# Shaping a minibinder for a NIF family HAD-type phosphatase

The target is a NIF family HAD-type phosphatase from Enterobacterales.

Target sequence: MKAIVFDLDNTLFKTDNCQPYLRSRAGREVISKLITDGTVTVTPIHERMVPFVNELVGNEKCDVYIFSDSPKDYCLSILKKYKLKIDDDNVYGSQHKPTAEDAQILEDYDGVVVVGDSP

Starting binder: QRERFTINLRNFLVDYLEKNFGDFYRLSPEEFEELLEEDPELLARAADALFAYLKQFVDQPSQ

Modelled complex:
Amino acid sequence: MKAIVFDLDNTLFKTDNCQPYLRSRAGREVISKLITDGTVTVTPIHERMVPFVNELVGNEKCDVYIFSDSPKDYCLSILKKYKLKIDDDNVYGSQHKPTAEDAQILEDYDGVVVVGDSP
Amino acid sequence: QRERFTINLRNFLVDYLEKNFGDFYRLSPEEFEELLEEDPELLARAADALFAYLKQFVDQPSQ
């Protein structure tokens, strides 16, 4: 069993237009609604990203995770809008403080690949 | 016995470009962003290479 861990912002989706909202407490409280109702639109980083990630999610040989510095409800709103089938329990947002338990969820996999955009 | 790999998307794309298009793709961060914006085929081909890598990684036997 393998694990694939994606970052969301500028890895799966172009999210530069979300960044002004994510920088403030008030913005973080509304961004999920604005994505859901279409006021703020995000696009996949690549046209094949959503079908590809969903292919991985449907593969019984791996589990797919999101680890993001952005709020979990923001991540989930984007996943729902684009019908990415990643389990909500596998999405870790900024409200999850890094703990030994978070590191431990990956300990039992035969291999882990982490995909991100940051250095 | 666990295998852990980290793929930085930017570095993956640079390595793909160097491997497939030769050695003149030494770009500043600004030049790299401009290249991706001007040539979406490069981004698509690099994304396809990433997809192929991840598929092989998942399909590898655990032994």
């Amino acid at each position: 069993m393998k694990a694939i861990v994606f970052d969301l912002d500028n890895t799966l989706f172009k999210t530069d237009n979300c960044q002004p909202y994510l920088r403030s407490r008030a913005g973080r409280e509304v961004i999920s609604k604005l994505i859901t109702d279409g006021t703020v639109t995000v696009t996949p980083i690549h046209e094949r990203m959503v079908p590809f990630v969903n292919e991985l999610v449907g593969n019984e040989k791996c589990d797919v995770y999101i680890f993001s510095d952005s709020p979990k409800d923001y991540c989930l709103s984007i996943l729902k809008k684009y019908k990415l089938k990643i389990d909500d329990d596998n999405v870790y947002g900024s409200q999850h403080k890094p703990t030994a338990e978070d590191a431990q969820i990956l300990e039992d996999y035969d291999g882990v690949v982490v995909v991100g955009d940051s250095p | 016995q666990r295998e852990r790999f980290t793929i930085n998307l930017r570095n993956f794309l640079v390595d793909y470009l160097e491997k497939n298009f030769g050695d003149f793709y030494r770009l500043s961060p600004e030049e790299f962003e401009e290249l991706l914006e001007e040539d979406p085929e490069l981004l698509a081909r690099a994304a396809d290479a990433l997809f192929a890598y991840l598929k092989q990684f998942v399909d590898q036997p655990s032994q």

All structures and binding effects here are computed rather than measured, with each verdict resting on how a structure prediction model rates the interface.

## The binder's strand and third helix

What do F5I and A47I do to the starting binder? Together they come out ahead in the prediction and become the baseline. Binder Ile5 keeps phenylalanine's backbone hydrogen bonds to target Val112 and Val114 and its packing on Val113. In the third helix, alanine reached only target His46, whereas Ile47 also meets Met49 and Phe52. That added hydrophobic coverage is a plausible cause, though neither mutation is tested alone.

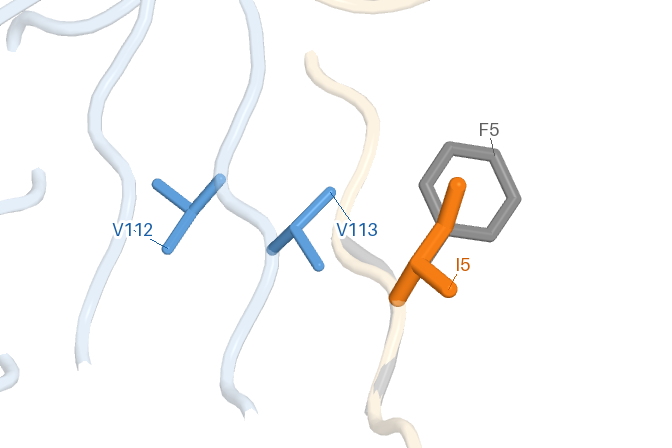
F5I beside target Val112 and Val113, with the old side chain gray, the new one orange and target residues blue. The close-ups each come from a single predicted structure, whose polar contacts are dashed; the text counts only contacts that most of the models share.

How does L54Y, in the same helix, fare? It falls far behind in the prediction, so the baseline stays. Binder Leu54 rests against target Ile4, Phe6 and Val113, but with tyrosine the model cannot place the binder reliably. The ring may be too bulky, or its hydroxyl too polar, for this site.

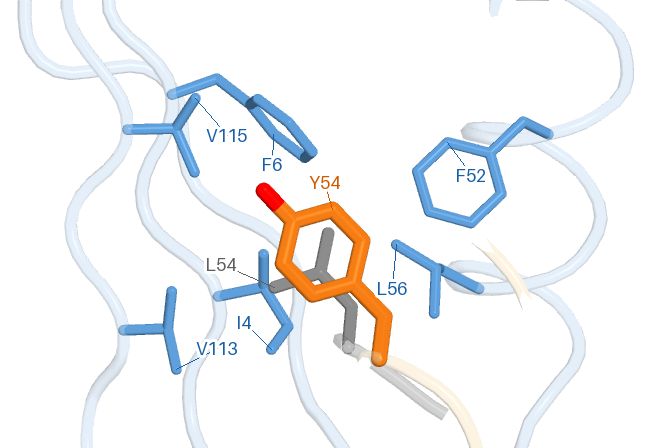
L54Y with target Ile4, Phe6, Phe52, Leu56, Val113 and Val115.

And L54W? This design also lands far behind the baseline, again without a trustworthy predicted arrangement. Tryptophan is large and mostly nonpolar, so size and shape seem a likelier shared problem than tyrosine's hydroxyl. The binder keeps Leu54.

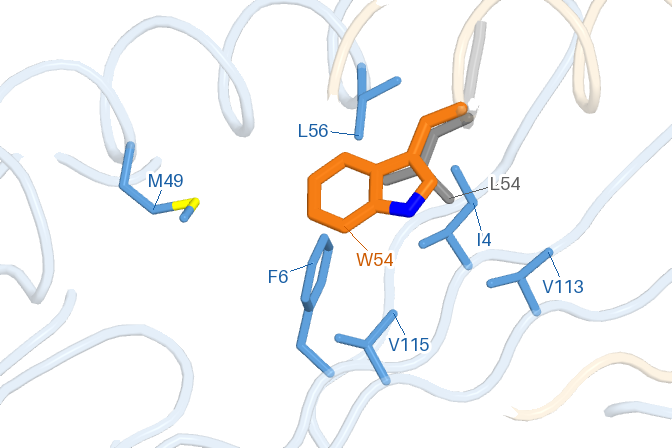
L54W with target Ile4, Phe6, Met49, Leu56, Val113 and Val115.

What happens with L43F and F51M? The prediction is about level, and the baseline is unchanged. Binder Phe43 adds target Ile45 to leucine's contact with His46. Met51 keeps target Met49 and Phe52 but trades Phe6, Val53 and Leu56 for His46 and Arg48. Both sites stay hydrophobic, and gains may offset losses.

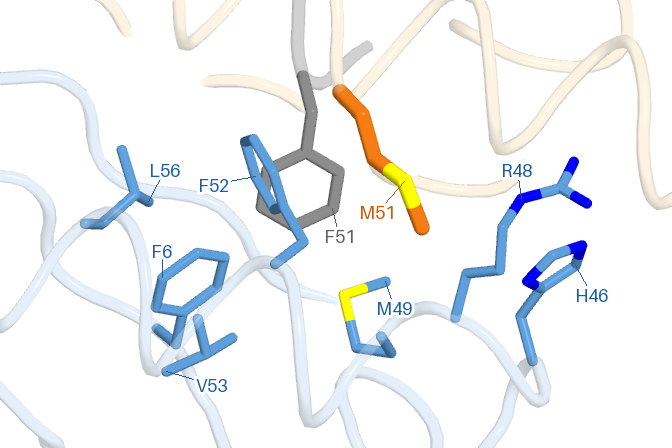
F51M with target Phe6, His46, Arg48, Met49, Phe52, Val53 and Leu56.

Where do L9Q and I47V leave the design? It comes out behind in the prediction and is dropped. Binder Leu9, just past the strand, touched target Thr11 and made a backbone hydrogen bond to Gly116; glutamine holds no lasting contact. The shorter Val47 retains target His46 but loses Met49 and Phe52. Either loss could matter.

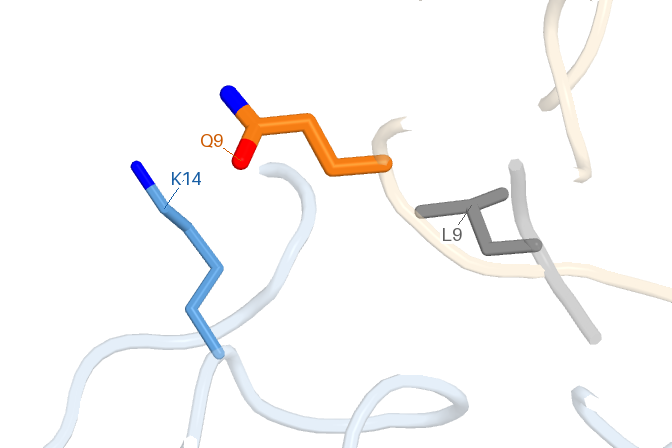
L9Q near target Lys14, with the old binder laid onto the new pose.

What is the effect of Q1P with K55R? The pair moves ahead in the prediction and is carried forward. Binder Pro1 grazes target Asp110, where glutamine had no stable partner. Arg55 preserves lysine's salt bridge to target Glu55, and binder Leu54 picks up Leu56. These small shifts do not clearly explain the gain.

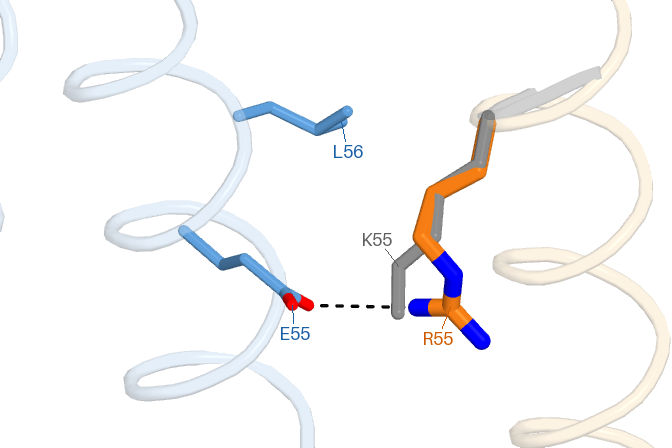
K55R with target Glu55 and Leu56.

## Along the strand and across to the helix

Does T6S change anything? The predicted result is essentially a tie, so the binder keeps Thr6. Threonine and serine both only brush target Val114, suggesting that the extra methyl group contributes little.

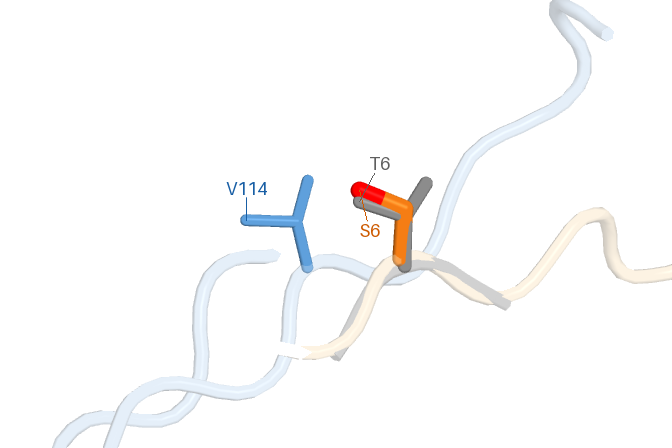
T6S beside target Val114.

How do N8Q and L43P compare with the baseline? They trail it in the prediction and are set aside. Binder Asn8, at the strand's end, hydrogen-bonds to the backbone of target Asp117 and Ser118; the longer glutamine merely lies against Ser118 and Pro119. Pro43 gives up leucine's contact with target His46, and binder Ile47 loses Met49 and Phe52. Proline lacks a backbone NH and may disturb the helix, but the two effects cannot be separated.

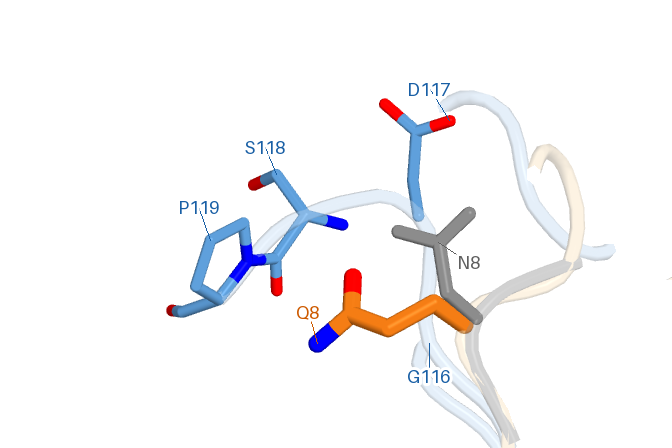
N8Q with target Gly116, Asp117, Ser118 and Pro119.

What about E3Q and I5L, both in the strand? They finish roughly even in the prediction and are not adopted. Binder Gln3 keeps the backbone hydrogen bond to target Val112 and adds one to Asp110, while Leu5 reproduces isoleucine's contacts. Strand pairing uses main-chain atoms, which probably explains the tolerance for similar side chains.

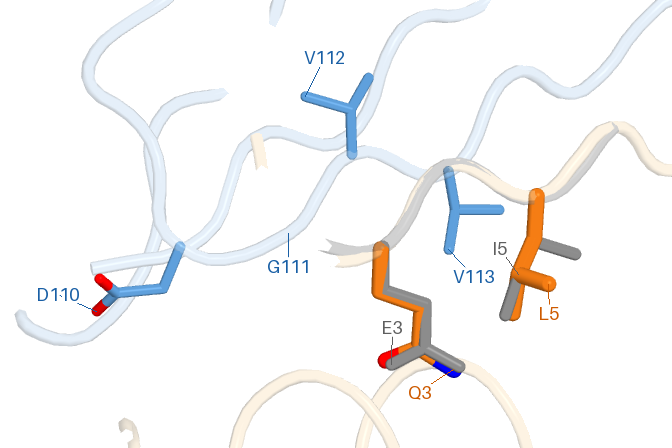
E3Q and I5L with target Asp110, Gly111, Val112 and Val113.

What if I5L is paired with T6I? This design slips behind in the prediction, leaving the baseline in place. Binder Leu5 again keeps its contacts, and Ile6 only skims target Glu101 and Val114. Elsewhere, binder Leu54 loses target Leu56. Since I5L was tolerated before, suspicion falls on T6I, though the contacts offer no clear reason.

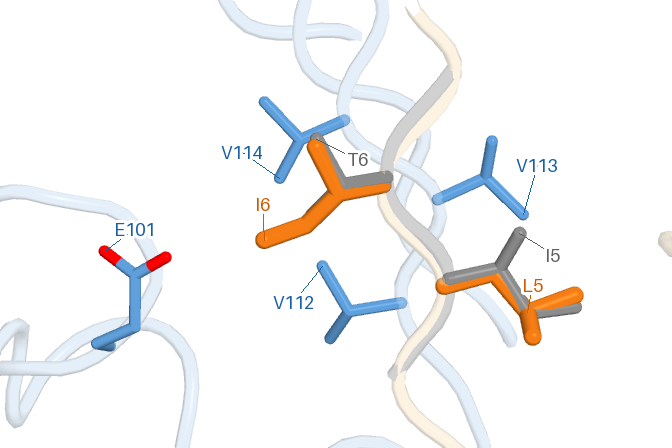
I5L and T6I with target Glu101, Val112, Val113 and Val114.

## The hydrophobic face of the third helix

How does the binder take L9Y and F51E? The prediction puts them behind, and neither is kept. Binder Tyr9 retains the backbone bond to target Gly116 while swapping Thr11 for Ile45. Phe51 covered target Phe6, Met49, Phe52, Val53 and Leu56, but glutamate touches only Phe52. A charge on this oily patch is the likely cost, although L9Y may contribute.

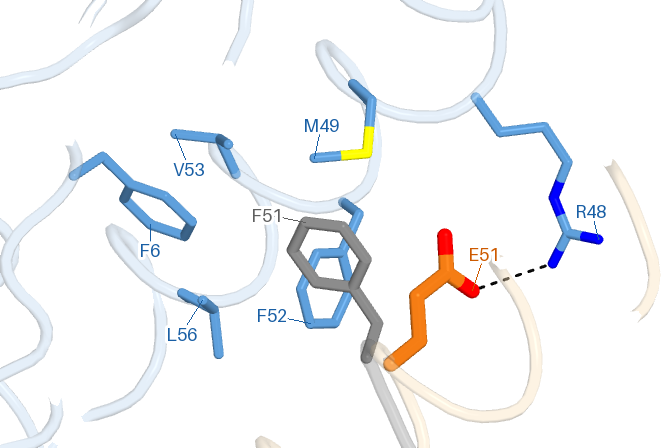
F51E with target Phe6, Arg48, Met49, Phe52, Val53 and Leu56.

What comes of L54M and S62A? The prediction barely moves, and the baseline stands. Binder Met54 keeps target Ile4 and Phe6, exchanging Leu56 and Val113 for Phe52 and Val115. A flexible chain apparently fits where large rings did not. In the binder's tail, Ala62 still touches target Asp110 but lacks serine's hydrogen bond, with no evident net penalty.

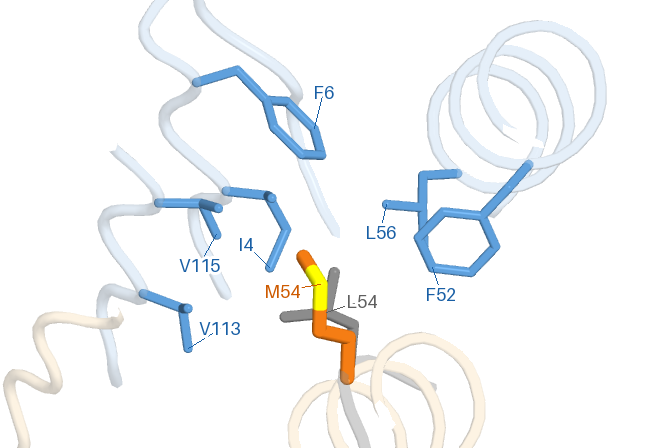
L54M with target Ile4, Phe6, Phe52, Leu56, Val113 and Val115.

What does L50F do alone? It comes out ahead in the prediction and becomes the baseline. Binder Leu50 had no consistent target contact, whereas phenylalanine reaches Val115. Nearby, binder Phe51 gains target Arg48, and Leu54 and Arg55 gain Phe52, although binder Ile7, Leu9 and Ile47 each lose a contact. The ring probably fills space that leucine left open.

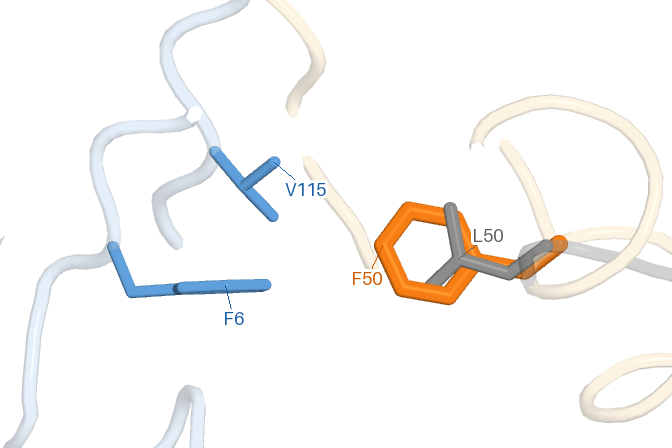
L50F with target Phe6 and Val115.

## The polar rim and the binder's ends

How do L43K and Q60R perform? The prediction places them ahead, and both join the baseline. Binder Lys43 keeps leucine's packing on target His46 and adds a hydrogen bond to the Ile45 backbone. Arg60, in the tail, keeps glutamine's backbone bond to target Lys2, and binder Phe57 regains its own. The added bonds may outweigh the like charges that Lys43 and Arg60 bring near target Lys14 and Lys2, respectively.

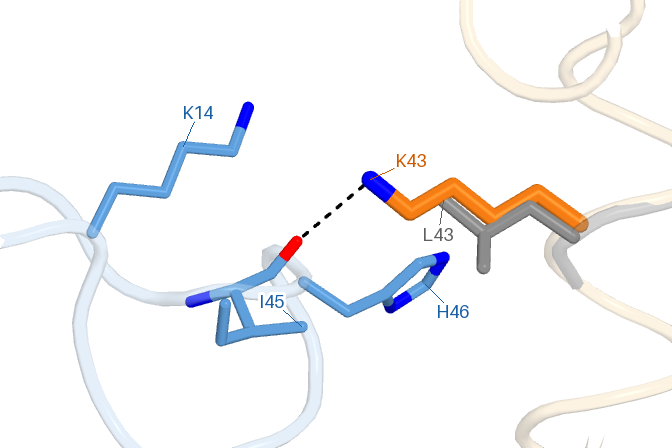
L43K with target Lys14, Ile45 and His46.

What follows from T6R, A44S and D48F together? This design pulls ahead in the prediction, and all three carry forward. Binder Arg6, like threonine, scarcely meets target Val114. Ser44 turns alanine's faint contact with target His46 into a hydrogen bond. Phe48 gives up aspartate's salt bridge with target Arg48 and lies against both His46 and Arg48, whose flat groups can suit an aromatic ring. The helix mutations look the likelier contributors, but none is isolated.

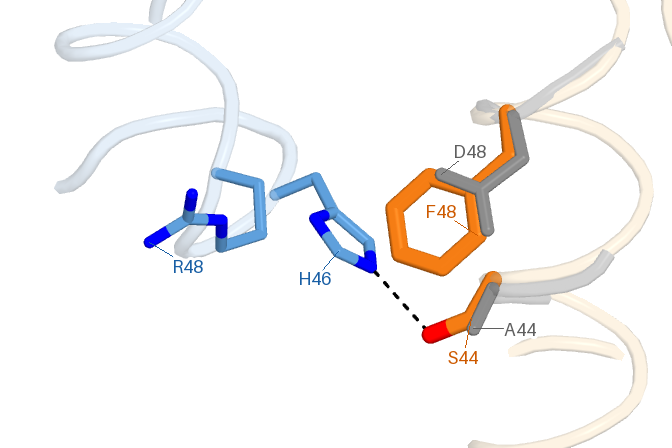
D48F and A44S with target His46 and Arg48.

Where does the combination of P1H, R6Y and F57Y land? It ends up far behind in the prediction and is discarded. Binder Pro1 by now nestles against target Glu107, Gly111 and Val112, while histidine finds no firm contact. Tyr6 packs more fully on target Val114 than arginine did. Tyr57 keeps target Lys2, Gly111 and Val113 but loses Ile4, Val112 and the backbone bond to Lys2. Its hydroxyl may fit poorly there, though the cost could be shared.

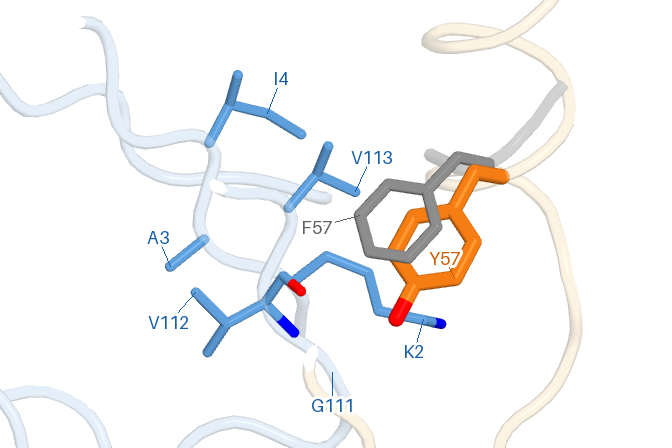
F57Y with target Lys2, Ala3, Ile4, Gly111, Val112 and Val113.

How does R2H with R55M compare? The baseline holds, as this pair falls behind in the prediction. Binder His2 preserves arginine's backbone bond to target Asp110. Met55 still touches target Phe52 but, being uncharged, cannot form the salt bridge to Glu55. That is the most direct loss, although binder Pro1, Phe48 and Phe57 also shed contacts.

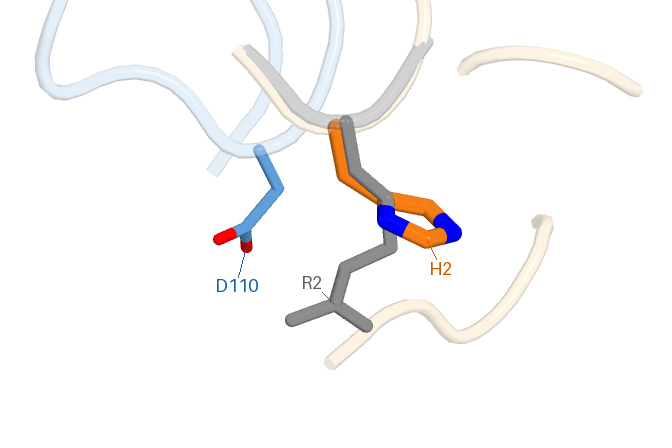
R2H beside target Asp110.

What do R2D and S62P bring? They come out behind in the prediction and are not retained. Binder Asp2 loses the backbone bond to target Asp110 and only brushes it and Tyr109. Pro62 touches target Asp110 without serine's hydrogen bond. Alanine also lacked that bond in a level design, so a likelier cause is an acid beside Asp110, or proline's rigidity.

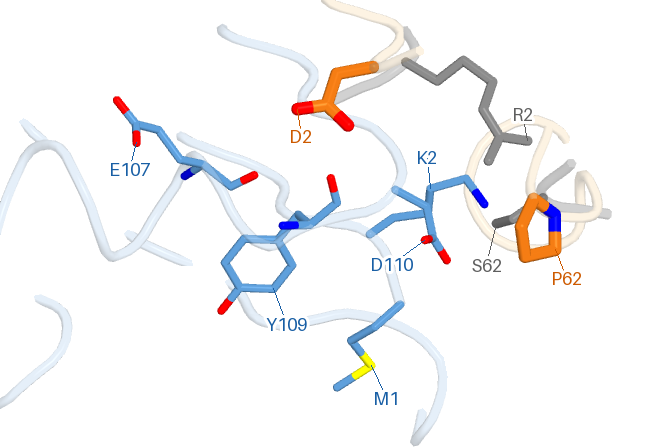
S62P and R2D with target Met1, Lys2, Glu107, Tyr109 and Asp110.

## What this target wants from a binder

The best design carries Q1P, F5I, T6R, L43K, A44S, A47I, D48F, L50F, K55R and Q60R. It comes out far ahead of the starting binder in the prediction, with a confidently modelled interface.

Its sequence: PRERIRINLRNFLVDYLEKNFGDFYRLSPEEFEELLEEDPELKSRAIFAFFAYLRQFVDRPSQ

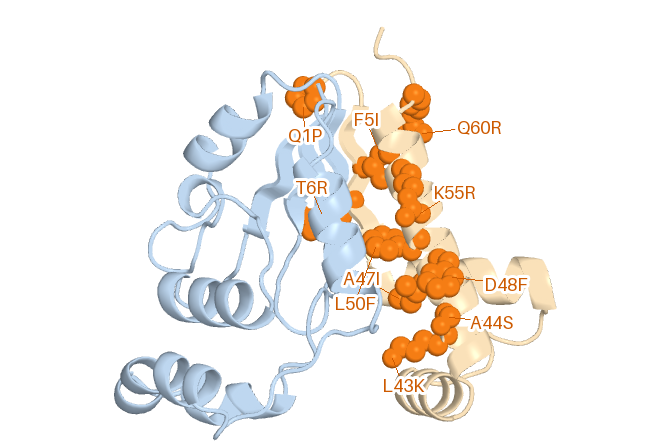
The whole final complex, with the target pale blue, the binder pale orange and side chains that differ from the start as orange spheres.

The predictions favor a binder whose residues 2 to 9 pair through the backbone with target Asp110 to Gly116. Hydrophobic side chains at binder positions 5 and 7 cover target Val113, with Pro1 packing at one end and Asn8 hydrogen-bonding at the other.

On the third helix, they favor a hydrophobic face: isoleucine at 47, phenylalanine at 50, 51 and 57, valine at 58, and leucine or methionine at 54. Around it, the preferred design has Lys43 and Ser44 hydrogen-bonding to target Ile45 and His46, Phe48 against target His46 and Arg48, and a positive charge at 55 facing target Glu55.

The clearest thing to avoid is a large aromatic ring at binder position 54. On weaker evidence from combined mutations, the predictions also disfavor an acid at 2 or 51, glutamine at 8 or 9, isoleucine at 6, proline at 43, a shorter side chain at 47, a neutral one at 55 and tyrosine at 57.